# Design review: an antibody Fv against a Nitrosopumilaceae CBS domain protein

A loop glutamate is the most distinctive residue of this site on the target, a CBS domain protein from Nitrosopumilaceae. In the starting model, the antibody's heavy chain clasps it with arginines and lays a tyrosine against it. Every structure and outcome here comes from computation, and none rests on a binding measurement.

Target sequence: MSDSEKTKISINNFMTRNIKSIQSNTSVKDASKIMYESHIPSLVVQDSEEILGIVTYEDIAVALTIYENKPETEIKEIMSSPIISVKSDASILDAVELMLAKKIHELPVIDDGKIKGIISSTDLIVLLSMINEEHLYEVVRGQISK

Starting Fv: VH: QVQLKESGPGLVAPSQSLSITCTVSGFSLKDRGINWVRQPPGKGLEWLGMIITERKKRYNSALKSRLSISKDNSKSQVFLKMNSLHTDDTARYYCARLYNNAMKYWGQGTTLTVSS VL: DIQMTQSPASLSASVGETVTITCRASGNIFGSLAWYQQKQGKSPQLLVYYGDNLADGVPSRFSGSGSGTQYSLKINSLQPEDFGSYYCQHYFTEFYTFGGGTKLEIK

Folding the sequences together gives this model.
């Protein structure tokens, strides 16, 4: 049996299900407007049923400042691709490890080739708020699995 | 529908350079990236590299000093260039396009023989 | 990069049998794994993506499973058209590494 049985709290209960998708030919300007007006930090980029990538505020900032792309630039040119994702039955630990390994804060959740939601560092912070200081200290020390 | 076709020189002498062209149809190269994979006779598949944009390319680390991938979006063509050929480079060369991160669409492949 | 160890290298089985091919990754690939079938003289064909998603048009006797570092392709009720070579491939890192392949031969 894997160690995941000892720490298996599935991301399915914690991910954001109300996600927004845009088409790959959406401009950076329009993508930014959607993110701002919806108060969301990322968008899934999807053409029909094909999931292509994710775009974040960081991607947009780098594109506009470092690479000096214009606001009319299509999102497919600047998005994070190929997409990095987890399945909905992944453990919280798997999601954390992946976020750390890839240095990302927004992780799409994909089952059967379809977007189910996004899990974020904020969602993980909410989870941590459920743990008192003594319990968190024991988790850090590796005692909680016992 | 989505189609890819490789074309190349067929036979090349050692120490020369190779250029293989992948011609695509049914999608725009501005919209999708292309992978290169080769298969020596009787052996397995070896990933060579990928081009997504001219600024976003990936190469097999063992081969990267000899490989270059480029594209011409207006001609719907992707180019694999390899320098300093040797007989171990004899293989069938494929281009492929991703769908949901897996190589769903493949060309028929083109055979390169490196022989003196 | 992450190495893929595919086993067995070759396998003989009779029509109607169930076979399992495995791949082990040298590190966690988080389900970022595909399986391909290649018949003699043909291009590879996608069977499975994301570890366990069956590609369109692939018979339901094929299934993928696994997580972390261990992944399997299972073929139930083997048919004559299933012989050929099978490859796993991860796409987790910047390098899309194939396993060594499994040659499936019908007895």
């Amino acid at each position: 049996m894997s160690d995941s049985e000892k720490t298996k709290i599935s991301i399915n209960n914690f991910m954001t299900r109300n996600i927004k998708s845009i088409q790959s030919n959406t401009s950076v300007k329009d993508a930014s407007k959607i993110m701002y007006e919806s108060h969301i930090p990322s968008l899934v980029v999807q053409d029909s049923e094909e999931i292509l990538g994710i775009v974040t505020y960081e991607d947009i900032a780098v594109a506009l400042t470092i690479y000096e792309n214009k606001p009319e630039t299509e999102i497919k040119e600047i998005m994070s691709s190929p997409i990095i994702s987890v399945k909905s039955d992944a453990s919280i630990l798997d999601a954390v490890e992946l976020m750390l390994a890839k240095k990302i804060h927004e992780l799409p959740v994909i089952d059967d080739g379809k977007i189910k939601g996004i899990i974020s560092s904020t969602d993980l912070i909410v989870l941590l708020s459920m743990i008192n200081e003594e319990h968190l200290y024991e988790v850090v020390r590796g005692q909680i699995s016992k | 529908q989505v189609q890819l076709k490789e074309s190349g020189p067929g036979l090349v002498a050692p120490s020369q350079s190779l250029s293989i062209t992948c011609t695509v149809s049914g999608f725009s190269l501005k919209d999708r990236g292309i992978n290169w994979v080769r298969q020596p006779p009787g052996k397995g598949l070896e990933w060579l590299g990928m081009i997504i944009t001219e600024r976003k390319k990936r190469y097999n680390s063992a081969l990267k000093s000899r490989l270059s991938i480029s594209k011409d979006n207006s001609k719907s063509q992707v180019f694999l260039k390899m320098n300093s050929l040797h007989t171990d480079d004899t293989a069938r060369y494929y281009c492929a396009r991703l769908y949901n991160n897996a190589m769903k669409y493949w060309g028929q492949g083109t055979t390169l023989t490196v022989s003196s | 990069d992450i190495q893929m160890t595919q086993s067995p290298a070759s396998l003989s089985a009779s029509v109607g049998e169930t076979v399992t091919i495995t791949c082990r990754a040298s590190g966690n690939i988080f389900g970022s794994l595909a399986w391909y079938q290649q018949k003699q003289g043909k291009s590879p064909q996608l069977l499975v993506y994301y570890g366990d998603n069956l590609a369109d048009g692939v018979p339901s006797r094929f299934s993928g499973s696994g997580s972390g570092t261990q992944y399997s392709l299972k073929i139930n009720s083997l048919q004559p058209e299933d012989f050929g070579s099978y490859y796993c491939q991860h796409y987790f890192t910047e390098f899309y590494t194939f396993g060594g392949g499994t040659k499936l031969e019908i007895k």

HC and LC mark the binder's heavy and light chains, each numbered sequentially rather than by an antibody scheme. The parent is the best design so far, on which each trial is built.

The glutamate is target E50, and its partners are HC R32, R97 and Y99. Elsewhere, HC D31 pairs with target K76, while CDR-H2 rests on target Y67 and P82. The light chain meets target K87 and D112 with polar side chains, and covers the target's helical E97, L98 and K102 with phenylalanines.

## 1. HC R58W

HC R58W, in CDR-H2, performs on a par with the parent in silico and is not kept. Arginine and tryptophan alike only graze target S81 and P82. HC M50 gains a contact with that proline, but the large new ring finds little surface to cover.

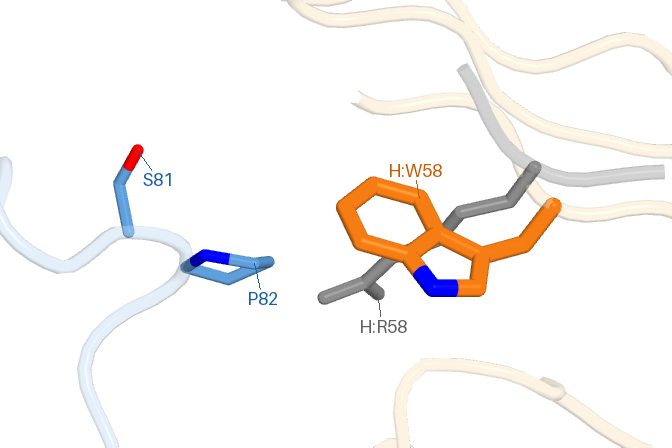
HC R58W beside target S81 and P82, with the old side chain in gray, the new one in orange and target residues in blue. Dashes in these pictures mark polar contacts in a single prediction; the text follows the consensus of the predictions, so the two can differ.

## 2. HC D31Y and HC I52V

Together, HC D31Y and HC I52V underperform the parent by a wide margin in silico, and both are dropped. In the parent, the CDR-H1 aspartate forms a salt bridge with target K76, and the CDR-H2 isoleucine lies against target P82. The variant cannot be placed reliably on the target, so its contacts are unknown. Losing the charge and shortening the hydrophobic side chain could each do harm, and this trial cannot separate them.

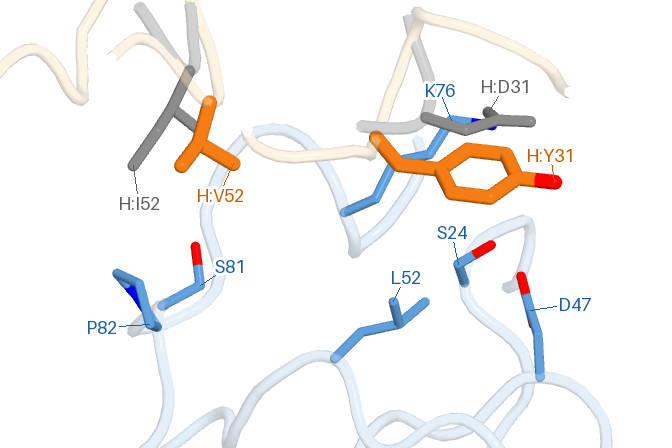
HC D31Y and HC I52V, with target residues including K76, S81 and P82.

## 3. LC Y50L and LC Y96H

The variant carrying LC Y50L and LC Y96H underperforms in silico, so the parent stands. LC Y50, in CDR-L2, makes a backbone hydrogen bond to target K87 and leans on target I110, whereas leucine merely brushes target S85 and K87. In CDR-L3, LC position 96 hardly reaches target P82 with either side chain. New heavy-chain contacts with target K76, S81 and P82 do not compensate. The lost contacts make LC Y50L the likelier cause, although it is not tested alone.

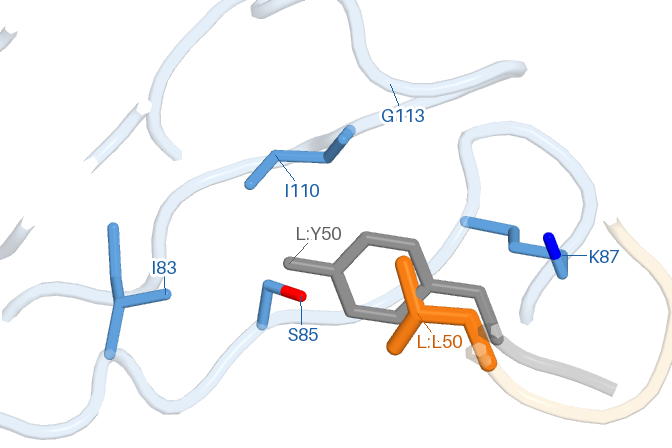
LC Y50L among target I83, S85, K87, I110 and G113.

## 4. LC F30H

With LC F30H in CDR-L1, the design underperforms the parent in silico, and the phenylalanine stays. Both rings sit against target E97 and L98, so the contacts alone do not explain the result. Plausibly, the smaller, more polar histidine is a poorer cover for a leucine and the aliphatic stem of a glutamate.

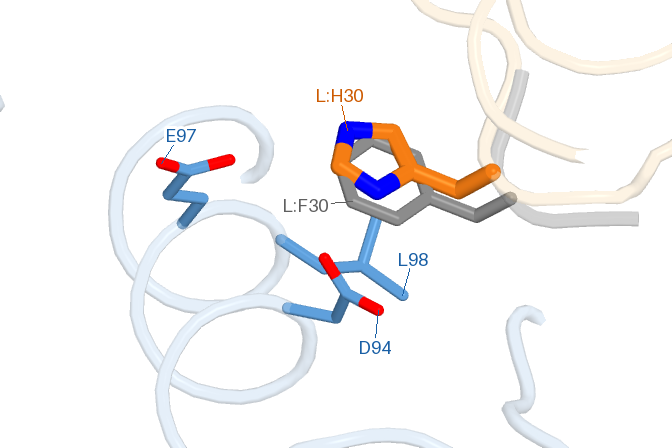
LC F30H next to target D94, E97 and L98.

## 5. HC N100D

In silico, the CDR-H3 edit HC N100D underperforms the parent and is set aside. Aspartate retains the asparagine's hydrogen bond to the backbone of target I51. The side chains are nearly the same shape, which suggests that charge is responsible: the edit brings a carboxylate close to the target's acidic E49 and E50.

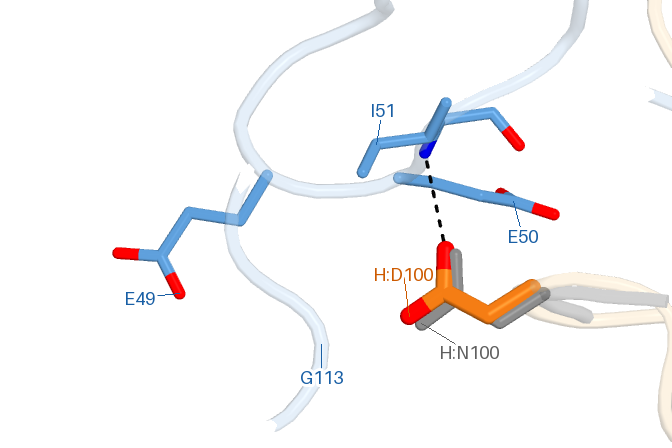
HC N100D with target E49, E50, I51 and G113.

## 6. HC K56N

HC K56N outperforms the parent in silico and is carried forward. The CDR-H2 lysine only skims target M79, S80 and S81, while asparagine makes a hydrogen bond to the S81 backbone. HC M50 also settles against target P82 and HC I52 against target S81, although LC N53 loses its hydrogen bond to target D112. A short, neutral amide seems to suit this exposed loop backbone better than a long, flexible cation does.

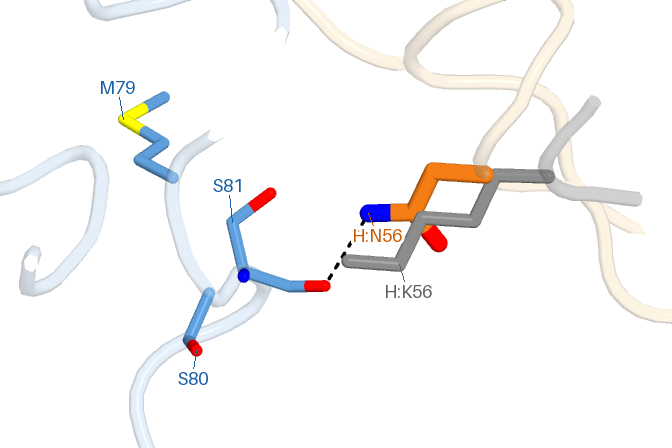
HC K56N alongside target M79, S80 and S81.

## 7. HC R55G

One position away, HC R55G underperforms the new parent severely in silico and is discarded. Arginine lies against target Y67, on a helix, and glycine keeps no lasting contact with the target. HC D31 also stops packing against target K76, and hydrogen bonds gained by HC K30 and LC N53 do not offset the losses. Arginine's flat, charged tip is a good partner for an aromatic ring, so its removal probably matters. Glycine may also loosen CDR-H2.

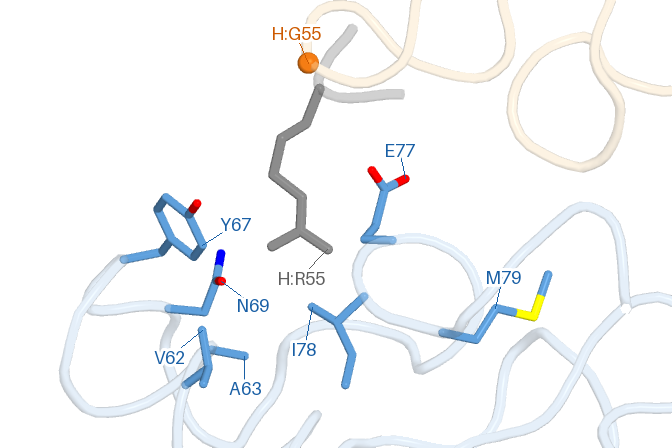
HC R55G with target Y67 and surrounding residues, including V62, A63 and M79.

## 8. LC S32H and LC T93D

Combining LC S32H with LC T93D gives a design that outperforms the parent in silico and replaces it. In CDR-L1, serine has no stable contact, but histidine reaches target I84 and hydrogen-bonds to the backbone of target S85. In CDR-L3, LC position 93 stays at the fringe of target K102. LC F92 gains packing against target I84, and LC N53 regains its bond to target D112.

Histidine appears to fill unused space with a ring that can both pack and bond. The aspartate may add longer-range attraction to the lysine, however, so the credit belongs to the pair.

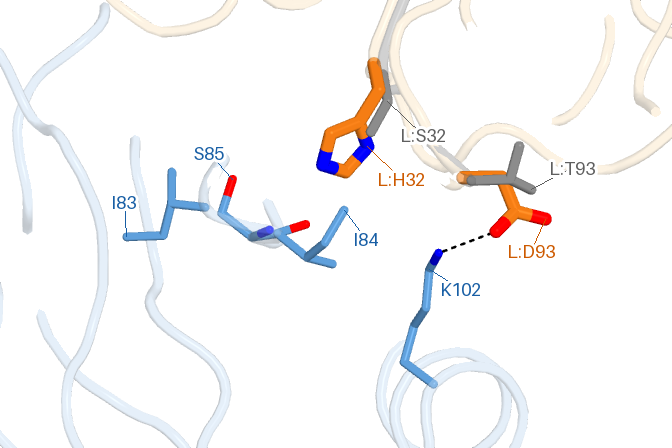
LC S32H and LC T93D with target I83, I84, S85 and K102.

## 9. HC R58I

HC R58I underperforms in silico, leaving the parent unchanged. In this parent, HC R58 hydrogen-bonds to the backbone of target S81. Isoleucine has no side-chain donor and makes no persistent contact, and HC D31 loses its packing against target K76. Tryptophan is tolerated here in trial 1, but in that parent the arginine lacks this bond. The cost of replacing it therefore seems to depend on whether it is already engaged.

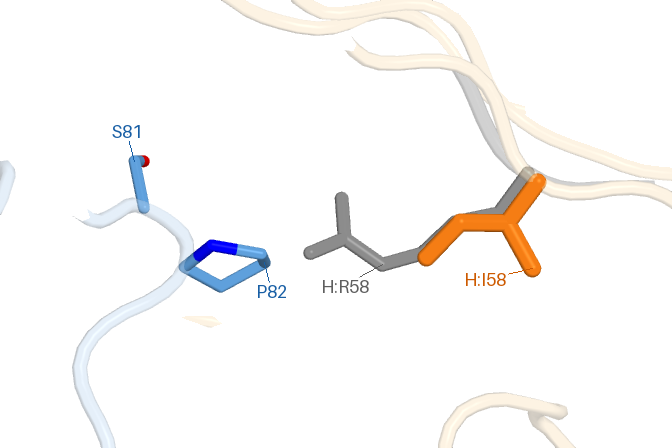
HC R58I near target S81 and P82.

## 10. HC K30S and HC T53A

The pair HC K30S and HC T53A outperforms the parent in silico, and both edits are kept. The CDR-H1 lysine presses against target K76, putting like charges close together, whereas serine forms a hydrogen bond with it. HC D31 also gains packing against target S24 and L52. In CDR-H2, HC position 53 has only glancing contact with target K76 and E77, before and after. Trading repulsion for a hydrogen bond is the natural explanation, though the alanine may contribute.

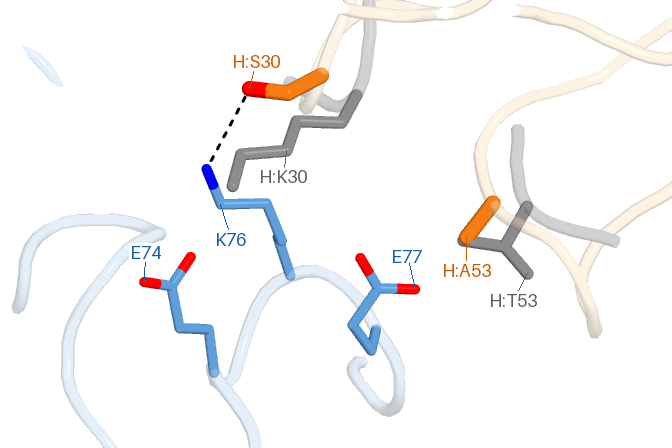
HC K30S and HC T53A with target E74, K76 and E77.

## 11. LC F92L

LC F92L roughly matches the parent in silico and is not adopted. The CDR-L3 phenylalanine spans target I84, L98 and K102, with a backbone hydrogen bond to the lysine. Leucine still packs against target I84 and K102 but gives up the rest, and LC H32 slips off target I84. The contacts do not explain why this costs so little. Perhaps a smaller hydrophobic side chain covers enough of the patch.

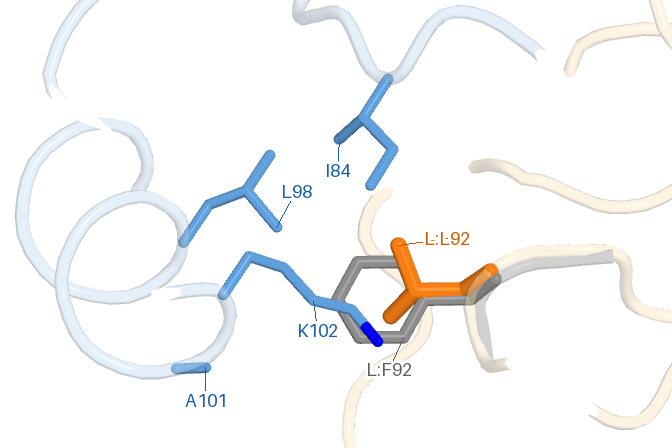
LC F92L amid target I84, L98, A101 and K102.

## 12. HC R32Y and HC Y99T

Made together, HC R32Y and HC Y99T underperform the parent in silico, and neither is retained. HC R32, in CDR-H1, forms salt bridges with target D47 and E50 and lies against target E50 and L52. Tyrosine preserves only the E50 packing. In CDR-H3, threonine scarcely reaches that glutamate, which HC Y99 covers in the parent. HC D31 also loses its contacts with target S24 and L52. The acidic loop thus loses both a countercharge and some cover, and either could matter.

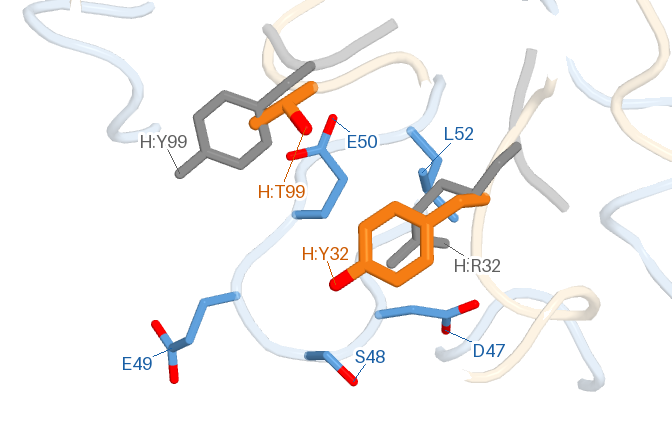
HC R32Y and HC Y99T with target D47, S48, E49, E50 and L52.

## 13. HC G33I

Adding a side chain with HC G33I makes no clear difference in silico, so the glycine remains. This CDR-H1 position goes from no consistent contact to a faint touch on target L52, M79 and S81. HC D31 exchanges its contacts with target S24 and L52 for a salt bridge to target K76, and LC Y50 gains contact with target G113. The extra bulk appears to rearrange the interface without improving it.

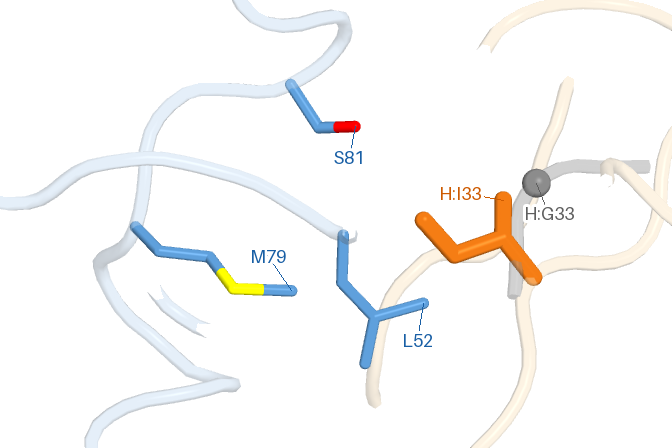
HC G33I near target L52, M79 and S81.

## 14. HC Y99T

On its own, HC Y99T runs about level with the parent in silico and is not carried forward. Packing against target E50 dwindles to marginal contact with E49 and E50. HC D31 gains a salt bridge to target K76 while losing its packing there and on target S24 and L52. Since trial 12 shares this parent, its decline most likely comes from HC R32Y, alone or in combination with the threonine.

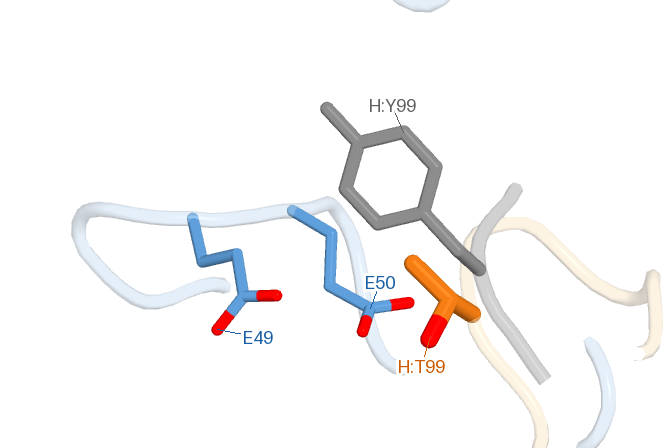
HC Y99T beside target E49 and E50.

## The best design and what the target wants

The best design is the one from trial 10, carrying HC K30S, T53A and K56N with LC S32H and T93D. It far outperforms the starting Fv in silico, and its interface is predicted with confidence.

Final Fv: VH: QVQLKESGPGLVAPSQSLSITCTVSGFSLSDRGINWVRQPPGKGLEWLGMIIAERNKRYNSALKSRLSISKDNSKSQVFLKMNSLHTDDTARYYCARLYNNAMKYWGQGTTLTVSS VL: DIQMTQSPASLSASVGETVTITCRASGNIFGHLAWYQQKQGKSPQLLVYYGDNLADGVPSRFSGSGSGTQYSLKINSLQPEDFGSYYCQHYFDEFYTFGGGTKLEIK

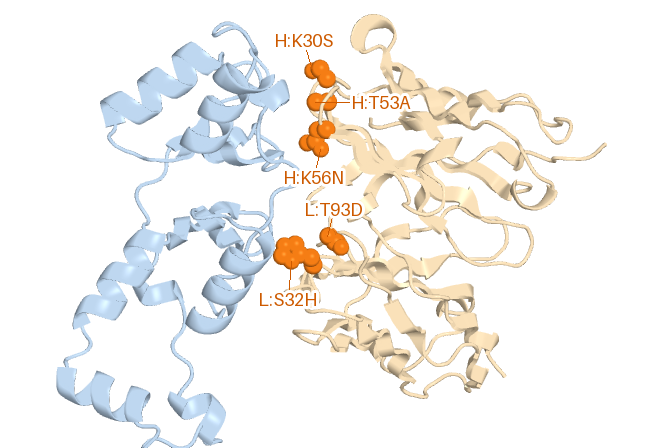
The final complex, with the target in pale blue, the binder in pale orange and side chains that differ from the start as orange spheres.

At the target's acidic loop, the predictions favor positive charge. HC R32 pairs with target D47 and E50, joined at E50 by the untested HC R97, and neutral HC N100 is preferred to aspartate. Near target K76, they favor small polar or acidic residues, as in HC S30 and D31, though both are tested only in paired edits.

Along target S81 to S85, the favored side chains hydrogen-bond to the backbone, as HC N56, HC R58 and LC H32 do, while hydrophobic HC M50 and I52 cover target P82. The models also favor HC R55 against target Y67, a nonpolar ring at LC F30 over target L98, and probably LC Y50 beside target K87. HC G33, HC Y99 and LC F92 each tolerate the replacement tried.

For predicted binding, the things to avoid are like charges near the target's acidic loop or K76, added polarity at LC position 30, and removal of an engaged arginine, above all HC R55. Bulk that only grazes the target brings no predicted gain.